# Design review: a helical minibinder for a DUF4168 domain-containing protein

The starting design was a 72-residue helical minibinder, modelled with its second and third helices against a DUF4168 domain-containing protein from a Flavobacteriales bacterium.

Target: MRKSILTLSFVFVALALTAQDSQVAVRDTPQMTAKAAERTAVVHKTVTLTDAQTAEVNEAYLQVERYHQAIEQRFEGQPAEVKEADMPAQYANMDDHVEKRLATILTPDQLAKWQEANK

Starting design: SDEELIEALENAKERAKELLENGEVTPEEALEILERAIEKARELSSSEEVRQAYNKLWFELLAFIIDWQKAQ

This is the structural model for those sequences.
């Protein structure tokens, strides 16, 4: 009797553990982390970031990798006509977003150096 | 009119954000709300202005959702 009751409770717990939240299928990978770190190092070499700025720039570039993954997922399976019409606009929106984020992190002098380097 | 379509798209984005924040929809459901509105707008207008508007709104909602999820 007690073993049967315990077994049923275990089964209910196992079922509850398999009921997980669904999320947008964006997962950080080591490749994404490495890309963010590489891009951050380029900014640092160009404008000399503080440690606090380095952390913020790295997070900004990691967010860009997440946006990129989600954009690829959106257009997966869509007609080529829609992808060709709309996908370039999404990458342009992503680039604009990260540029605005960098502008909030960098000082005016750093931002001017960064923009000059990227002409 | 294109202005009315753009306003409807803006309202759909804001509604999706509200439902997400209130826990009434998943992130995927929130994006689907706007995607459905975009599909209707695409049927009703072929203008560049409408197309630019819904591409901007879609990215804004995506960025909001990803930032919201990572803040949890």
């Amino acid at each position: 009797m007690r073993k049967s009751i315990l077994t049923l409770s275990f089964v209910f717990v196992a079922l509850a553990l398999t009921a997980q939240d669904s999320q947008v299928a964006v997962r950080d990978t080591p490749q994404m982390t490495a890309k963010a770190a590489e891009r951050t190092a380029v900014v640092h070499k160009t404008v000399t970031l503080t440690d606090a700025q380095t952390a913020e720039v790295n997070e900004a570039y990691l967010q860009v990798e997440r946006y990129h993954q989600a954009i690829e997922q959106r257009f997966e399976g869509q007609p080529a006509e829609v992808k060709e019409a709309d996908m370039p606009a999404q990458y342009a929106n992503m680039d604009d977003h990260v540029e605005k984020r960098l502008a909030t992190i960098l000082t005016p002098d750093q931002l001017a150096k960064w923009q000059e380097a990227n002409k | 009119s294109d202005e009315e379509l753009i306003e409807a798209l803006e309202n759909a984005k804001e509604r999706a954000k509200e439902l997400l924040e209130n826990g009434e929809v998943t992130p995927e459901e929130a994006l689907e709300i706007l995607e459905r509105a975009i599909e209707k707008a695409r049927e009703l207008s072929s203008s560049e202005e409408v197309r630019q508007a819904y591409n901007k709104l879609w990215f804004e909602l995506l960025a909001f959702i990803i930032d919201w999820q990572k803040a949890q």

The binder's third helix made most of the contacts, laying W58, F59, L62, A63 and I66 across a surface that included target Y67, I71 and M94. Binder R42 and R51 formed salt bridges with target D86, and binder E35 formed one with target R74. Binder P27 and E28 rested on V24 in a target loop.

Every structure and binding effect described here came from computational prediction, and none was measured. Each round mutated one binder residue in the reference, meaning the best design up to that point.

## 1. D67N

Binder D67, on the third helix, hydrogen-bonded to target Q63. After D67N, the interface was plausibly as stable as before, and the starting design remained the reference. Asparagine kept the hydrogen bond, suggesting that this contact did not need a negative charge.

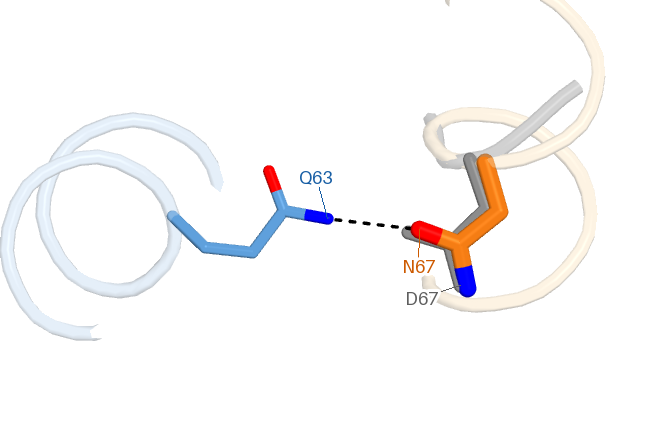
D67N beside target Q63, with the old side chain in gray, the new one in orange and target residues in blue. Dashes in these pictures mark polar contacts in a single prediction; the text goes by what most predictions agree on, which may be fewer bonds.

## 2. F59Y

Binder F59, also on the third helix, packed against target Y67, N93, M94 and H97. Following F59Y, predicted binding was reduced, and the mutation was dropped.

Tyrosine kept all four neighbours and added a hydrogen bond to target H97, while the pose shifted. Accommodating a hydroxyl at the ring's tip may have cost more than the new bond returned.

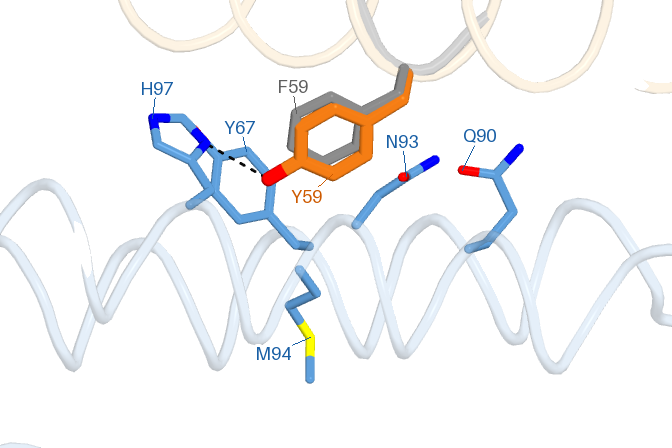
F59Y among target Y67, Q90, N93, M94 and H97.

## 3. Q69N

Binder Q69, near the end of the third helix, grazed target V24. Q69N left predicted affinity about the same, so the reference stood.

The shorter amide made no stable contact. The pose moved, and binder E28, I33 and A37 picked up target A25, A16 and F12, respectively. Glutamine's marginal contact probably offered little to lose in this design.

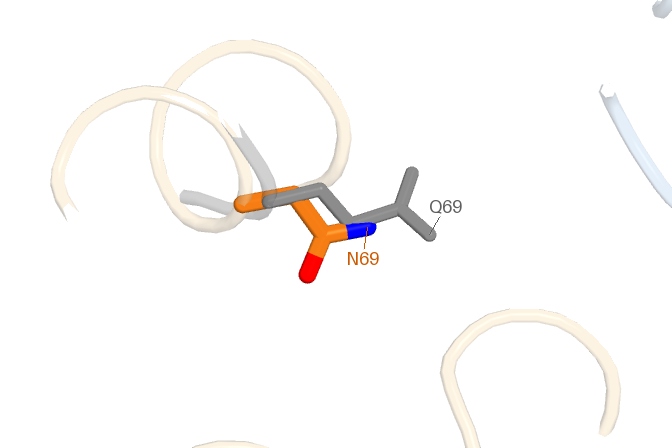
Q69N, with no target residue near enough to draw.

## 4. R51K

Binder R51, early in the third helix, hydrogen-bonded to the backbone of target A85 and formed a salt bridge with target D86. With R51K, the modelled interface was about equally stable, and arginine stayed.

Lysine retained the backbone bond but lost the salt bridge, which suggested that this particular ion pair was dispensable.

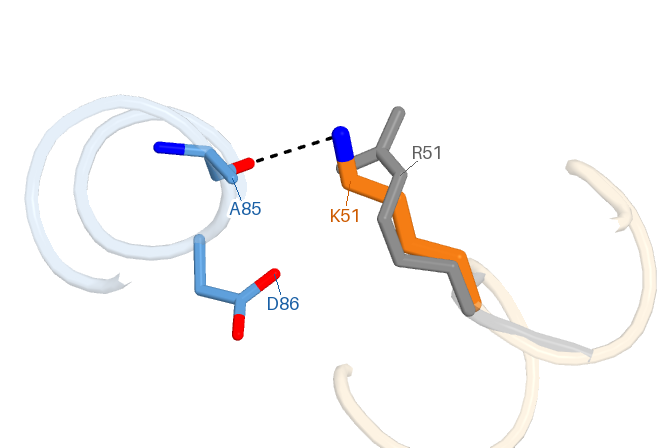
R51K beside target A85 and D86.

## 5. D67E

D67E lengthened the binder side chain that hydrogen-bonded to target Q63. Predicted binding was essentially unaltered, and the reference did not change.

Glutamate made the same bond in a shifted pose. Together with round 1, this suggested tolerance for polar side chains of differing length and charge.

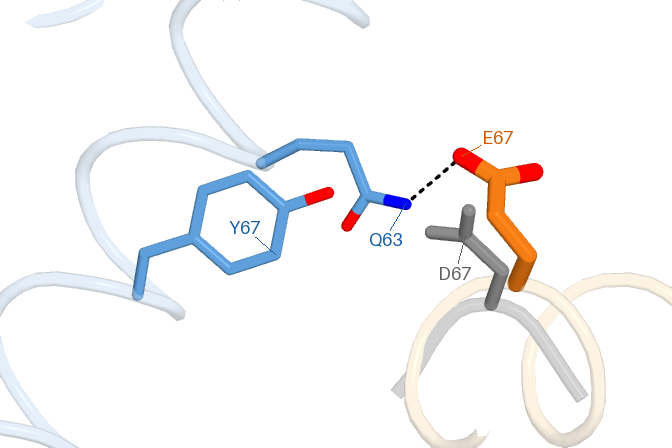
D67E beside target Q63 and Y67.

## 6. F59W

F59W enlarged the binder ring lying against target Y67, N93, M94 and H97. It raised predicted affinity and became the reference.

Tryptophan contacted the same four residues, and its broader face probably covered them more fully. As the pose adjusted, binder P27 gained target Q23 and A25. Binder E28 lost target V24, binder A63 lost target Y67, and the backbone of binder N55 lost its bond to target N93.

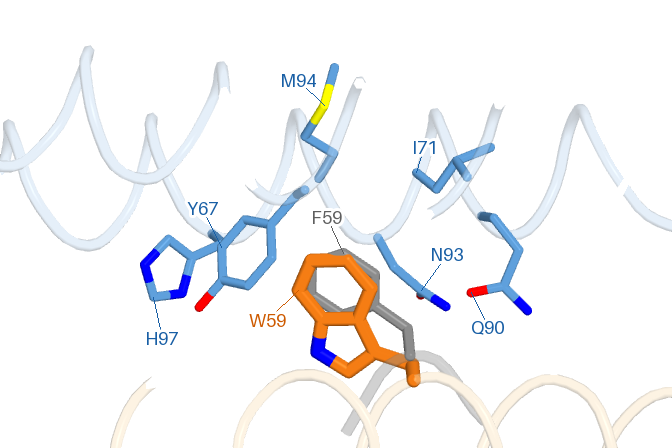
F59W among target Y67, I71, Q90, N93, M94 and H97.

## 7. N55Q

Binder N55, on the third helix, packed on target D86 and A89, hydrogen-bonded to that aspartate, and bonded through its backbone to target Q90. The interface after N55Q was plausibly less stable, so asparagine was retained.

Glutamine preserved both hydrogen bonds but lost the packing. The pose shifted, and binder D67 lost its bond to target Q63. The extra methylene probably made the side chain too long to sit snugly.

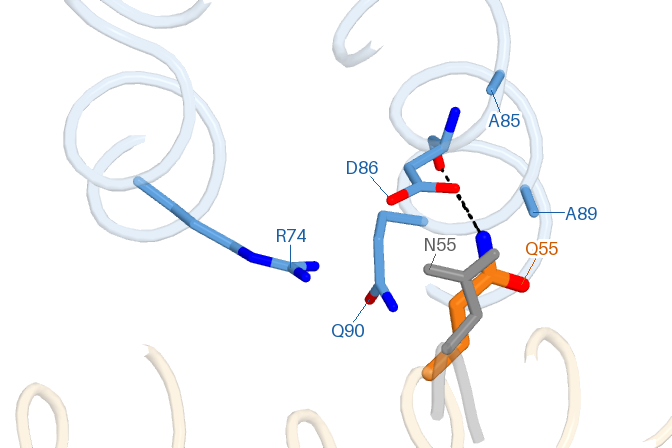
N55Q near target R74, A85, D86, A89 and Q90.

## 8. Y54E

Binder Y54, on the third helix, made only glancing contact with target D86. Following Y54E, predicted binding weakened, and the mutation was set aside.

Glutamate found no lasting partner, and in the shifted pose binder P27 lost target Q23, V24 and A25. Repulsion from target D86 was a likely cause.

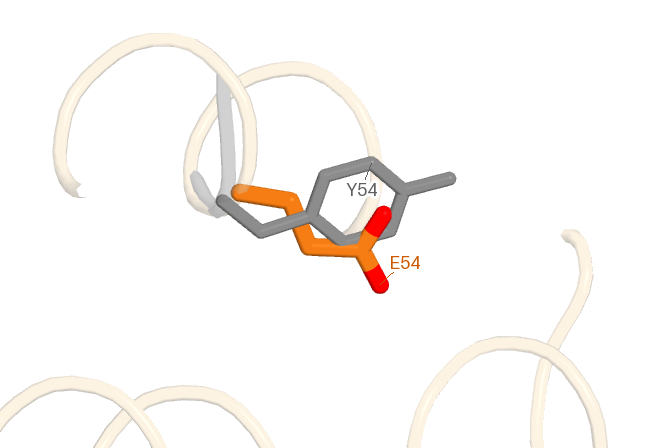
Y54E, with no target residue within drawing range.

## 9. Y54R

Y54R replaced the same binder tyrosine at the edge of target D86. It increased predicted affinity and joined F59W in the reference.

Arginine formed a salt bridge with target D86. The opposite results for glutamate and arginine suggested that this position responded to charge complementarity.

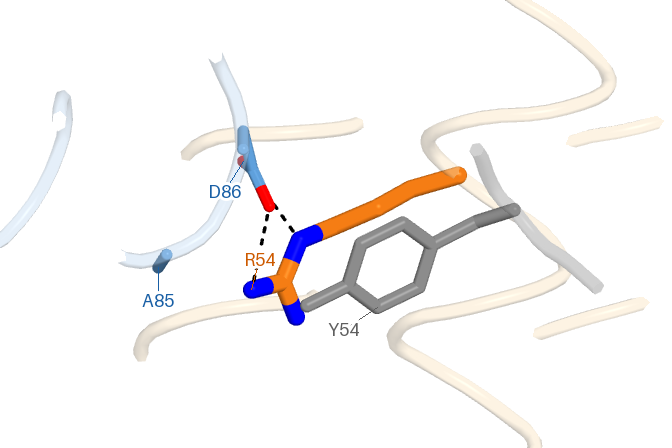
Y54R beside target A85 and D86.

## 10. R42F

Binder R42, on the second helix, packed on target V82 and formed a salt bridge with target D86, despite lying near the like charge of target R74. After R42F, the modelled interface was far less stable, and the reference was kept.

Phenylalanine only brushed target E81 and A85. The pose moved, weakening the hold of binder P27 and Q69 on the target loop. Arginine's packing and salt bridge apparently outweighed any repulsion.

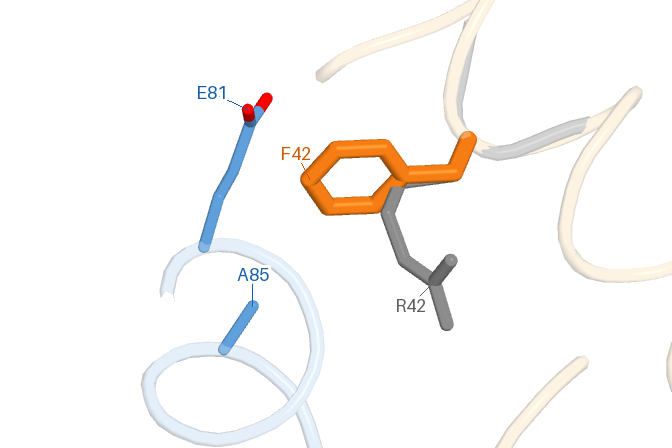
R42F near target E81 and A85.

## 11. W58E

Binder W58, midway along the third helix, packed against target I71, R74 and Q90. Following W58E, predicted binding fell, and tryptophan stayed.

Glutamate gained a salt bridge with target R74 and still touched Q90, but lost I71. The pose shifted, exchanging several contacts elsewhere. An ion pair probably could not replace the large ring's nonpolar coverage.

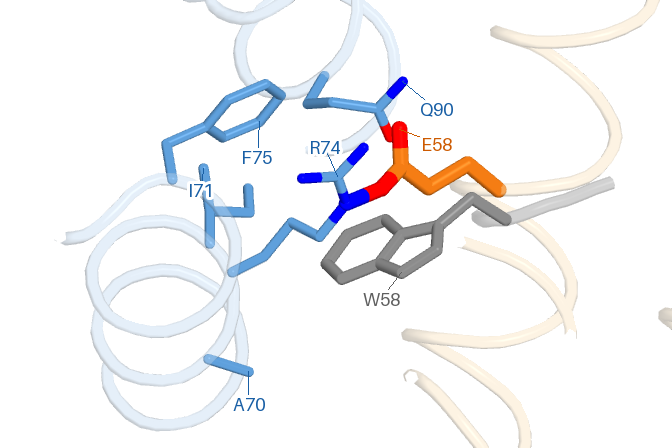
W58E among target A70, I71, R74, F75 and Q90.

## 12. I66L

Binder I66, on the third helix, packed against target V26, R66 and Y67. I66L lowered predicted affinity and was not carried forward.

Leucine kept only target Y67, and binder P27, D67 and Q69 each lost a contact. The two isomers differ in where they branch, so shape probably mattered beyond hydrophobicity.

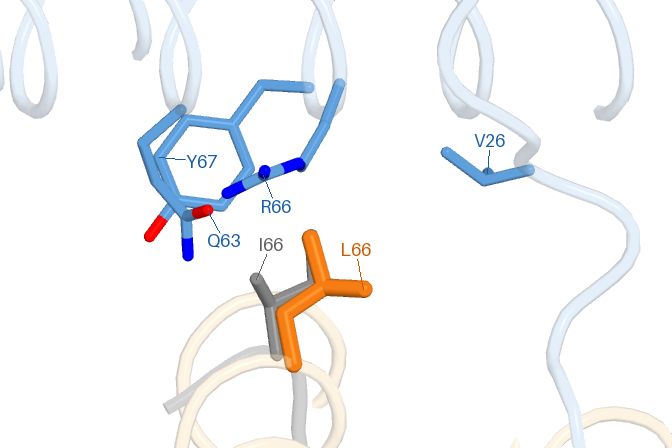
I66L among target V26, Q63, R66 and Y67.

## 13. W59F

W59F restored the original binder ring against target Y67, N93, M94 and H97, now with R54 present. The resulting interface was plausibly less stable, and tryptophan remained.

Phenylalanine kept those four neighbours, and binder N55 and A63 recovered the contacts lost in round 6. However, binder P27 and Q69 lost packing on the target loop. The larger ring again appeared to support a better overall fit.

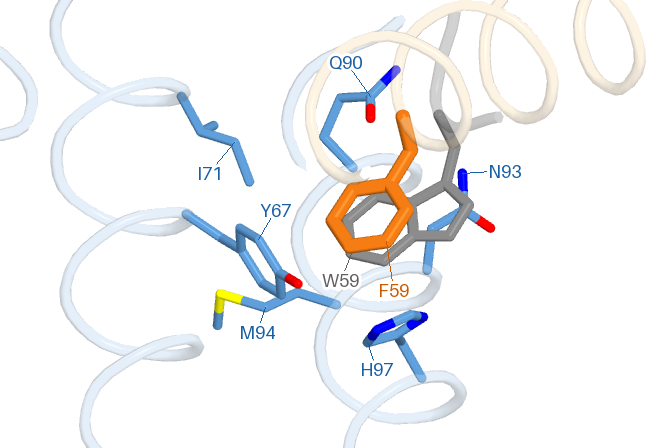
W59F among target Y67, I71, Q90, N93, M94 and H97.

## 14. W59I

W59I put a branched aliphatic side chain in place of the binder ring that spanned target Y67, N93, M94 and H97. Predicted binding was greatly reduced, and the reference held.

Isoleucine reached only target Y67 and M94. The pose shifted, rearranging the contacts of binder N55 and loosening those of binder P27. All three aromatics had reached all four target residues, so isoleucine probably lacked the necessary breadth.

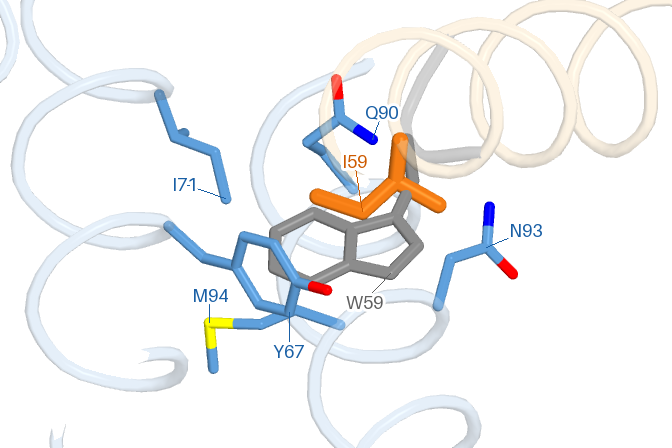
W59I near target Y67, I71, Q90, N93 and M94.

## 15. I65V

Binder I65, on the third helix, only skimmed target A25. I65V raised predicted affinity and was added to the reference.

Valine touched that alanine just as lightly, while binder N55 lost hydrogen bonds to target D86 and Q90. The contacts did not explain the gain.

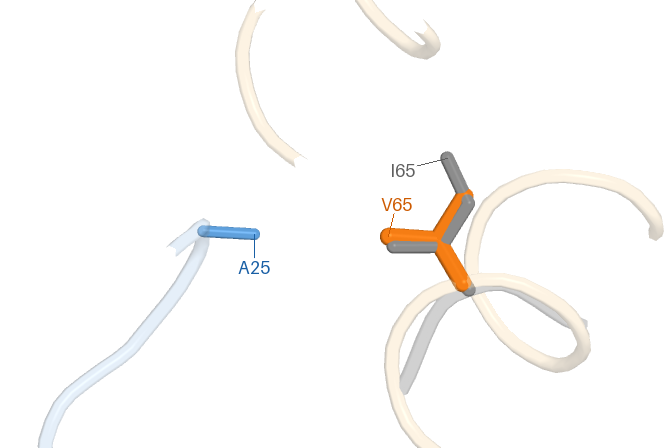
I65V beside target A25.

## 16. I66F

I66F introduced a ring where binder I66 lay against target V26, R66 and Y67. The modelled interface became much less stable, so isoleucine was kept.

Phenylalanine retained all three neighbours, but the pose moved. Binder T26 and P27 lost contacts with the target loop while binder L31 gained one, and binder K70 replaced D67 in bonding to target Q63. The ring may have been too bulky, consistent with the sensitivity to shape seen with leucine.

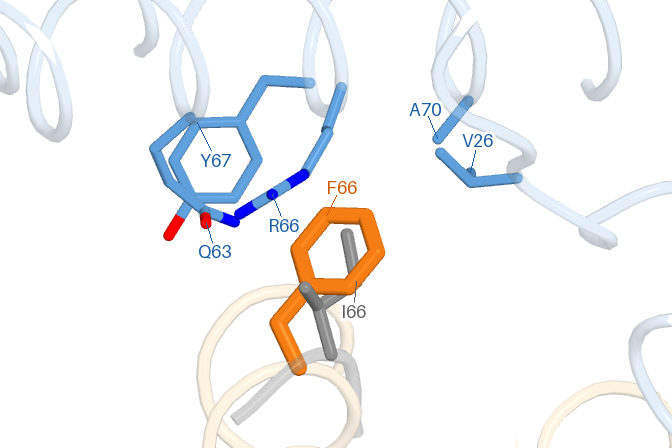
I66F among target V26, Q63, R66, Y67 and A70.

## 17. Q69L

In the reference, binder Q69 now packed on target V24 and hydrogen-bonded to the backbone of target A25 and V26. Following Q69L, predicted binding dropped sharply, and glutamine stayed.

The binder adopted a different pose, with leucine against target Y67 and H97. Leucine's side chain cannot hydrogen-bond, so it probably released the loop. Asparagine had been tolerated in round 3, but in a design where glutamine did not make these bonds.

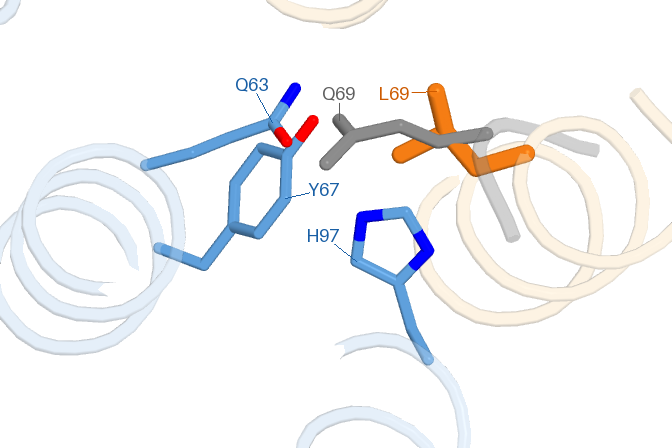
Q69L near target Q63, Y67 and H97.

## The final design and what the predictions favored

The best design came from round 15 and carried Y54R, F59W and I65V. Its predicted binding was far better than that of the starting design, and its interface was modelled with confidence.

Final design: SDEELIEALENAKERAKELLENGEVTPEEALEILERAIEKARELSSSEEVRQARNKLWWELLAFVIDWQKAQ

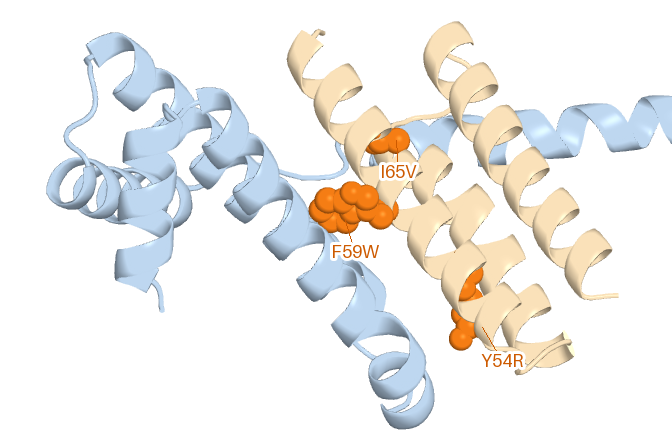
The final complex, with the target in pale blue, the binder in pale orange and side chains that differ from the start as orange spheres.

The predictions favored a broad aromatic centre, with binder W58 over target I71, R74 and Q90, and binder W59 over target Y67, N93, M94 and H97. Beside it, binder position 66 preferred isoleucine to leucine or phenylalanine. Binder L62 and A63 also packed on target Y67 but were never varied.

Around target D86, the predictions favored arginine at binder positions 42 and 54, and the compact asparagine at 55. At the target loop they favored glutamine at binder position 69, able to bond to the backbone, and valine at 65 for reasons that remained unclear. Binder position 51 tolerated lysine, and 67 tolerated asparagine or glutamate.

The changes they disfavored were an acid near target D86, phenylalanine in place of binder R42, a nonpolar replacement for binder Q69, and smaller side chains in place of either tryptophan. At binder positions 58 and 59, a new salt bridge or hydrogen bond was no predicted substitute for a well-fitting ring.